The target is an FHA domain-containing protein from a Candidatus Melainabacteria bacterium.

Target sequence: MPNSQVYLVLSETNEMFAITCPATIGSDRKSDVVLEHPYPEPIQVSITEADGKYQAKIEQGSFKAKSKIGIFPITVWTTINGKPLKSDMPLEEGDCLKIGENIYWFTLNAHDPPV

Starting nanobody, numbered sequentially along the chain: QVQLVESGGGPVEAGGSLRLSCAASGRTSDIQLMAWFRQAPGKEREFLSVLFLGAGSTSIADSVKGRFTMSRDPAKITVYLQMNGLKPEDTAVYYCAASSSKGVNLNRPESGFDDWGQGTQVTVSS

All structures and outcomes described here are computational predictions, not laboratory measurements.

## Mutant 1: position 52

The first substitution is phenylalanine 52 to lysine, in the binder's CDR2, where the ring rests against target Gln5 and Ala18. Modeling suggests that the binder loses much of its affinity. No reliable binding mode emerges, probably because a charged amine is costly to bury against alanine.

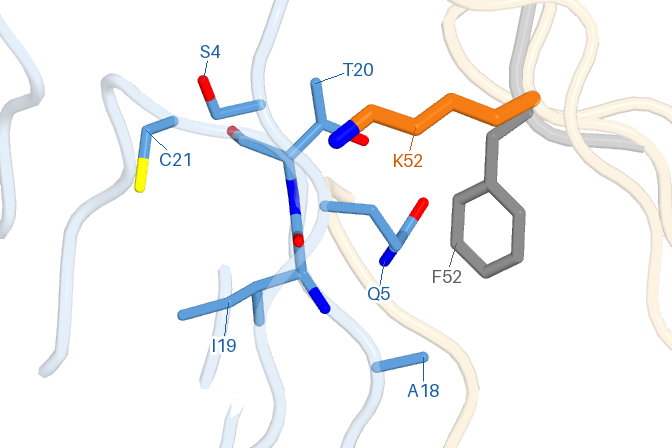
Phenylalanine 52 to lysine, overlaid on the earlier pose near target Gln5 and Ala18, with the old side chain gray, the new one orange and target residues blue. Only one of the repeated predictions is pictured each time, with dashes for its possible hydrogen bonds; the text counts only contacts that most of the models share.

## Mutant 2: positions 52, 55 and 57

This mutant combines phenylalanine 52 to leucine, alanine 55 to glutamine and serine 57 to phenylalanine. Beside Phe52, binder Ala55 grazes target Asn3 and Thr20, while Ser57 hydrogen-bonds to target Gln5. The prediction is a better binder, which becomes the working design. Leu52 contacts target Ala18 and Ile19, Gln55 bonds to the backbone of Asn3 and Ser4, and Phe57 lies against Gln5 and Tyr7. Broader nonpolar coverage may help, although no substitution can be credited individually.

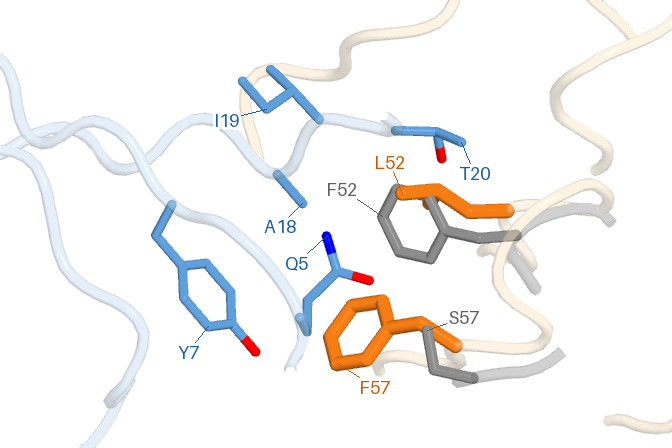
Phenylalanine 52 to leucine and serine 57 to phenylalanine, with target Gln5, Tyr7, Ala18 and Ile19.

## Mutant 3: position 102

In CDR3, the substitution is lysine 102 to arginine. The lysine pairs its backbone with target Thr20, hydrogen-bonds to the Pro22 backbone, and both bonds to and rests on Asp32. The computed outcome is a large loss of binding. The mutant has no dependable pose, so contacts cannot explain why this charge-preserving change fares poorly here.

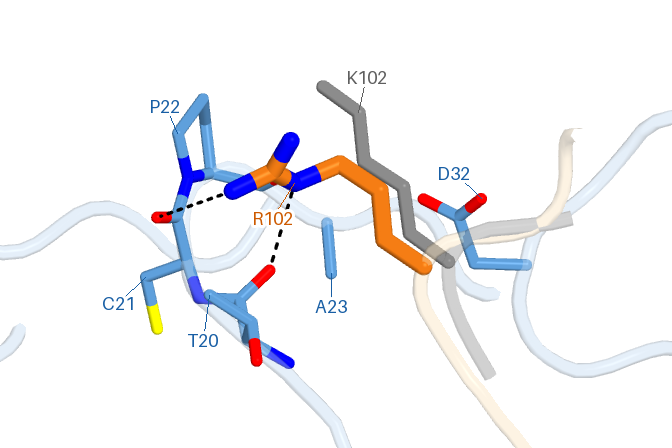
Lysine 102 to arginine, with target Thr20, Pro22 and Asp32.

## Mutant 4: positions 102, 106 and 107

Lysine 102 to arginine now accompanies leucine 106 to glutamine and asparagine 107 to phenylalanine. Binder Leu106 pairs with the target Met16 backbone and covers Met16 and Ala18, while Asn107 touches Glu15 and bonds to the Met16 backbone. Predicted binding is far lower. No convincing complex forms; losing both a nonpolar side chain and a hydrogen-bonding amide may contribute.

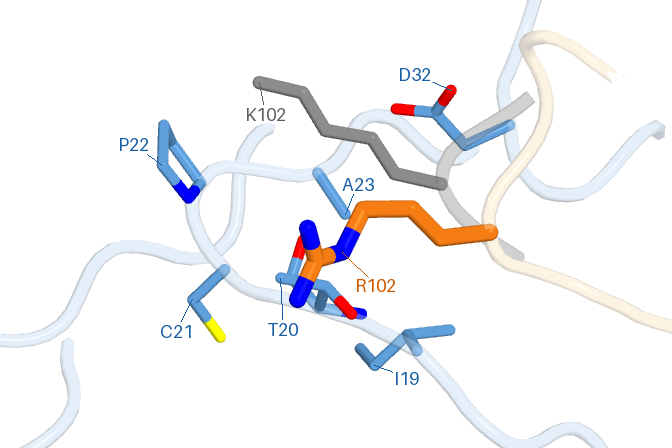
Lysine 102 to arginine, overlaid on the earlier pose near target Thr20, Pro22 and Asp32.

## Mutant 5: positions 103 to 105

The substitutions are glycine 103 to alanine, valine 104 to isoleucine and asparagine 105 to serine. Binder Gly103 skims target Ala18, Ile19 and Asp32, Val104 pairs with the Ala18 backbone, and Asn105 bonds to Glu15 and touches Phe17. This mutant is predicted to be much weaker than the working design. Its placement is uncertain, but a segment lying so close to the target strand may have little room for added bulk.

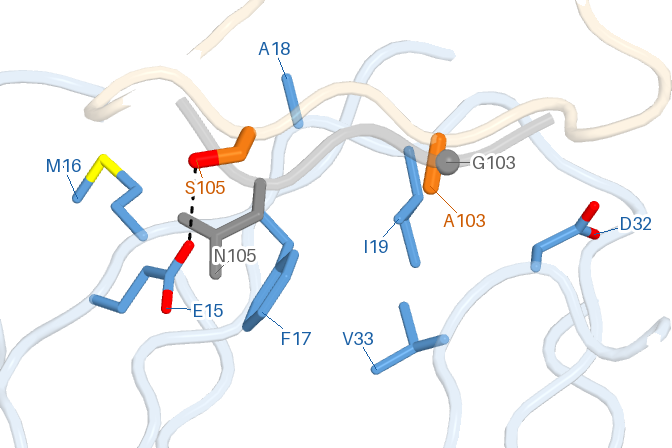
Glycine 103 to alanine and asparagine 105 to serine, with target Glu15, Phe17, Ala18 and Asp32.

## Mutant 6: positions 101 and 110

Serine 101 to arginine is paired with glutamate 110 to leucine. Binder Ser101 hydrogen-bonds to the target Asp32 backbone, whereas Glu110 has no persistent contact. Modeling suggests a gain in affinity, and both substitutions enter the working design. Arg101 reaches the target Arg29 backbone, Leu110 makes no lasting contact, and binder Gln55 loses its bond to target Asn3. Arginine's reach may help, as may a more positive charge facing an acidic surface, but the contributions are not separated.

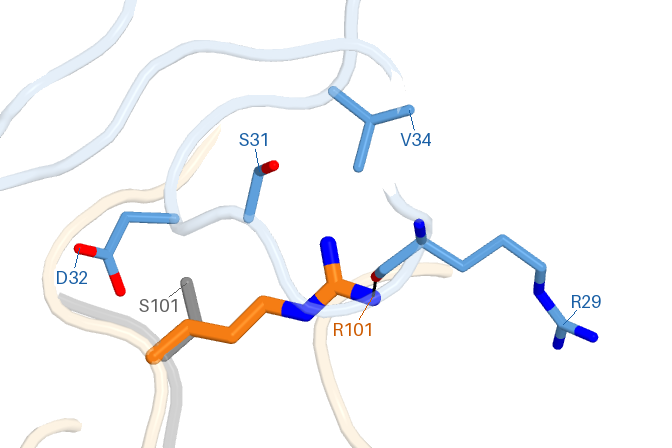
Serine 101 to arginine, with target Arg29, Ser31 and Asp32.

## Mutant 7: position 106

Leucine 106 to phenylalanine alters the binder side chain covering target Met16 and Ala18. The prediction is a far worse binder. No trustworthy pose remains. Since both residues are nonpolar, shape is the likely cause: a rigid ring may not fit while the backbone stays paired with the target.

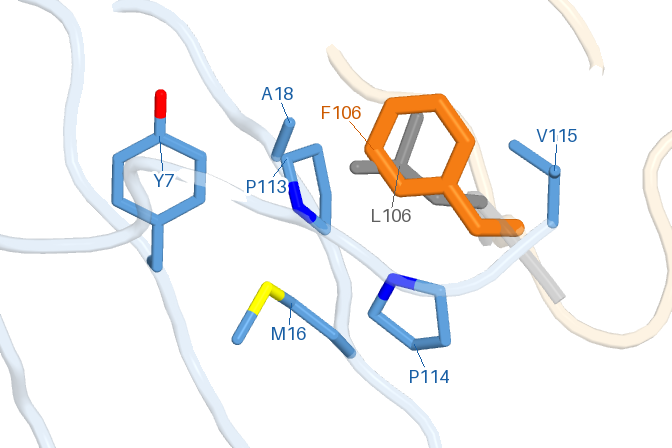
Leucine 106 to phenylalanine, with target Tyr7, Met16 and Ala18.

## Mutant 8: positions 103 and 104

Glycine 103 to asparagine and valine 104 to arginine change the binder segment running along target Ala18 and Ile19. The modeled outcome is a severe loss of binding. The complex is poorly defined, perhaps because larger polar side chains crowd the backbone pairing.

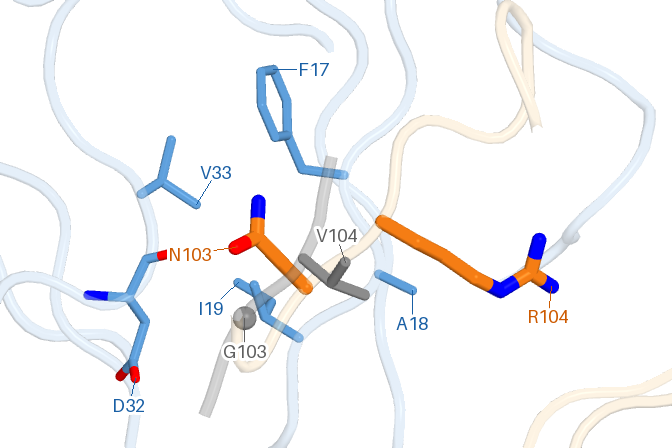
Glycine 103 to asparagine and valine 104 to arginine, with target Phe17, Ala18 and Ile19.

## Mutant 9: positions 55 and 101

This mutant carries glutamine 55 to proline and arginine 101 to serine. Binder Gln55 bonds to the target Ser4 backbone and touches Thr20, while Arg101 bonds to the Arg29 backbone. Expected binding is lower. Pro55 keeps only the Thr20 contact, and Ser101 returns to the Asp32 backbone. Either proline's inability to donate a hydrogen bond or serine's shorter reach could be responsible.

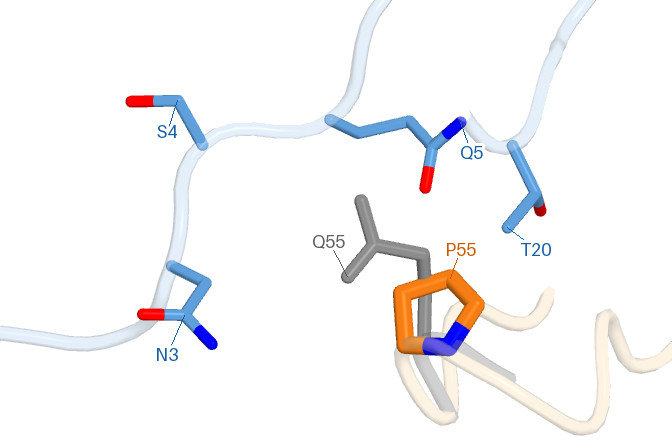
Glutamine 55 to proline, with target Ser4 and Thr20.

## Mutant 10: positions 57 and 102

Phenylalanine 57 to valine comes with lysine 102 to proline. Binder Phe57 covers target Gln5, Tyr7 and Ala18, and Lys102 engages Thr20, Pro22 and Asp32. The mutant is predicted to bind much more weakly than the working design. No credible pose is found. Valine offers less surface and proline lacks a backbone NH, so either could undermine the interface.

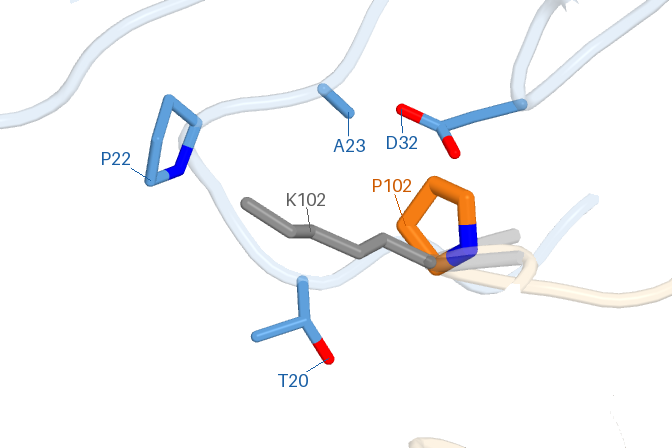
Lysine 102 to proline, overlaid on the earlier pose near target Thr20, Pro22 and Asp32.

## Mutant 11: position 55

Glutamine 55 to serine shortens the binder side chain contacting target Ser4 and Thr20. Modeling suggests that affinity rises, and the working design adopts the serine. Ser55 hydrogen-bonds to target Gln5 instead. A short hydroxyl side chain probably sacrifices less flexibility in forming its bond than glutamine does.

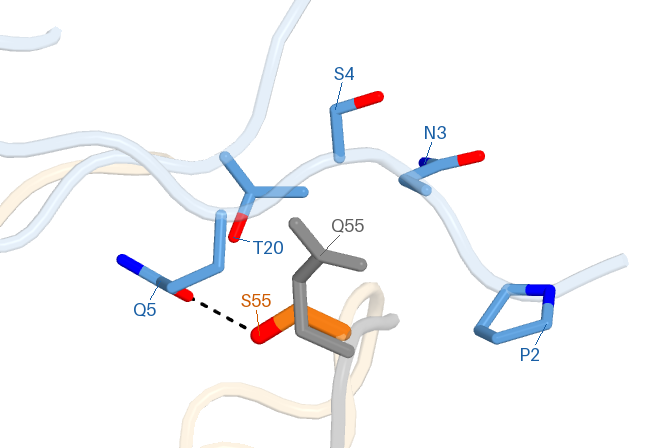
Glutamine 55 to serine, with target Ser4, Gln5 and Thr20.

## Mutant 12: positions 100 and 104

The substitutions are serine 100 to asparagine and valine 104 to asparagine. Binder Ser100 brushes target Asp32, and Val104 pairs with the Ala18 backbone. The computed result is a much worse binder. Asn104 retains the pairing and Asn100 makes no stable contact, but the nanobody shifts. Binder Gln32 meets target Thr20, Leu52 moves from Ala18 and Ile19 to Gln5, and Phe57 leaves Gln5. Valine's preference for extended backbones may help keep both loops aligned, though its effect is not isolated.

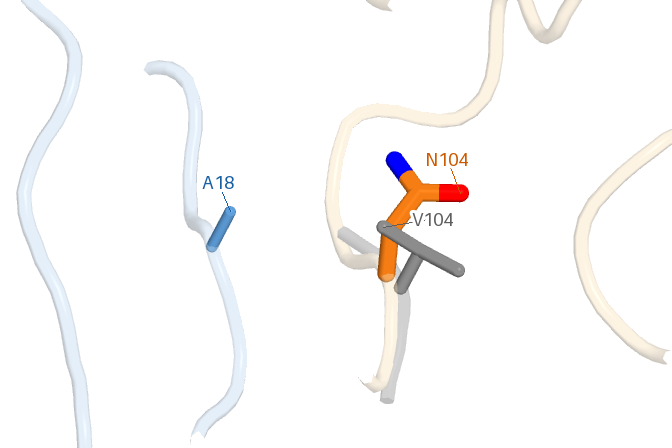
Valine 104 to asparagine, with target Ala18.

## Mutant 13: position 55

Serine 55 to aspartate replaces the binder hydroxyl that bonds to target Gln5. The predicted outcome is a loss of binding. Asp55 bonds to target Thr20 instead, an exchange that may not repay the cost of drawing a carboxylate out of water.

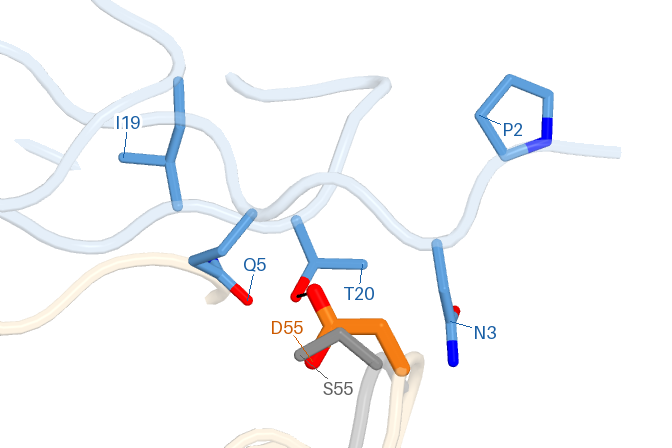
Serine 55 to aspartate, with target Gln5 and Thr20.

## Mutant 14: position 102

Lysine 102 to arginine returns in the current working design, where the lysine still engages target Thr20, Pro22 and Asp32. Predicted binding is steady, and lysine is retained. Arg102 preserves the backbone bonds to Thr20 and Asp32, but rests against Pro22 without bonding to it. The contrast with mutant 3 suggests that tolerance depends on the rest of the binder, although the contacts do not show how.

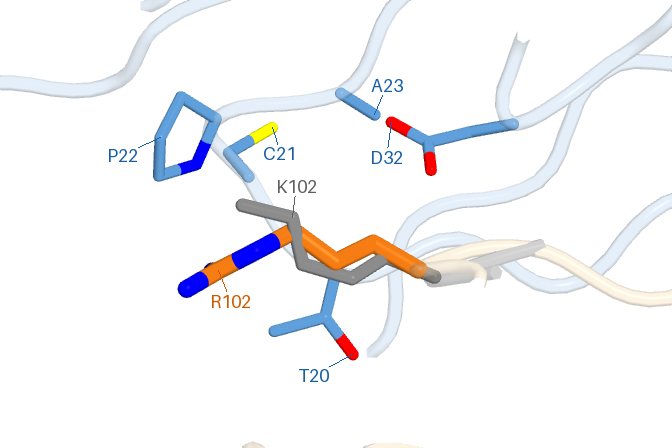
Lysine 102 to arginine, with target Thr20, Pro22 and Asp32.

## Mutant 15: position 54

Glycine 54 to aspartate adds a side chain where the binder only grazes target Thr20. The mutant is predicted to be weaker than the working design. Asp54 presses against Thr20 without a hydrogen bond, plausibly leaving its charge uncompensated or straining a loop suited to glycine.

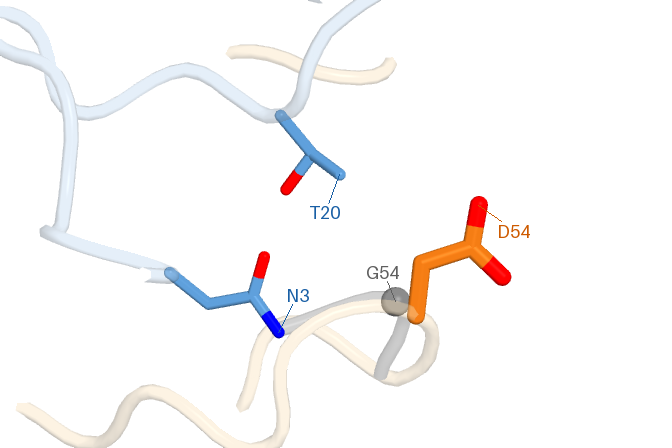
Glycine 54 to aspartate, with target Asn3 and Thr20.

## Mutant 16: positions 54, 105 and 107

This mutant combines glycine 54 to asparagine, asparagine 105 to serine and asparagine 107 to arginine. Binder Gly54 lies near target Thr20, Asn105 engages Glu15 and Phe17, and Asn107 contacts Glu15 and the Met16 backbone. Modeling suggests a steep drop in affinity. Asn54 makes only glancing contacts and Ser105 keeps its predecessor's partners. Arg107, however, lacks the Met16 bond, and binder Arg108 no longer rests against Glu15. These losses are a plausible cause, though the other substitutions may contribute.

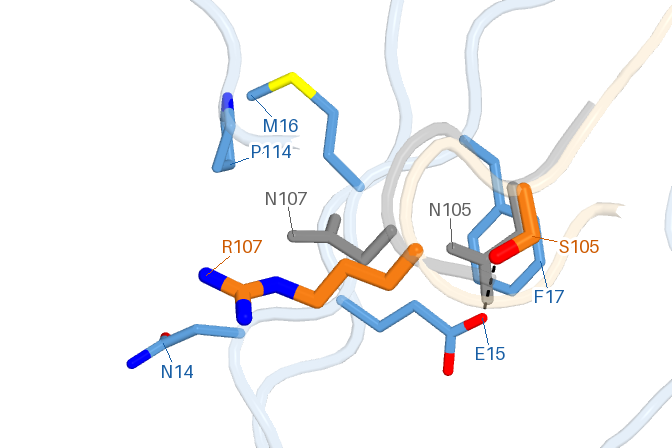
Asparagine 105 to serine and asparagine 107 to arginine, with target Glu15, Met16 and Phe17.

## What the target favors

The best design is mutant 11, which carries Leu52, Ser55, Phe57, Arg101 and Leu110. It has a confidently modeled interface and is predicted to bind far better than the starting nanobody.

Final sequence: QVQLVESGGGPVEAGGSLRLSCAASGRTSDIQLMAWFRQAPGKEREFLSVLLLGSGFTSIADSVKGRFTMSRDPAKITVYLQMNGLKPEDTAVYYCAASSRKGVNLNRPLSGFDDWGQGTQVTVSS

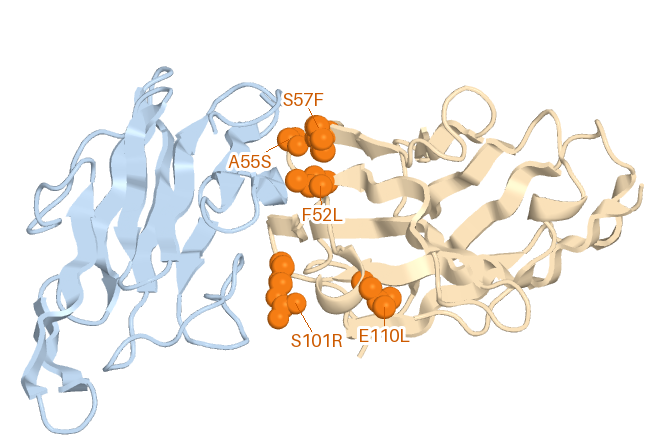
The final complex, with the target pale blue, the binder pale orange and side chains that differ from the start as orange spheres.

The predictions favor a CDR3 that pairs its backbone with the target strand, with binder Lys102, Val104 and Leu106 opposite target Thr20, Ala18 and Met16. At one end, binder Arg101 reaches the backbone of target Arg29 and Ser31. At the other, binder Asn105 and Asn107 hydrogen-bond to target Glu15 and Met16, while Arg108 forms salt bridges with Glu15 and Glu36. In CDR2, they favor nonpolar Leu52 against target Ala18 and Ile19, aromatic Phe57 over Gln5 and Tyr7, and a small, neutral hydroxyl at 55 for Gln5.

The models disfavor lysine at binder position 52, aspartate at 54 or 55, and phenylalanine at 106, while arginine at 102 is at best neutral. Every mutant altering positions 103 to 107 fares much worse, although most carry several substitutions, so the predictions favor leaving this segment intact and refining the contacts around it.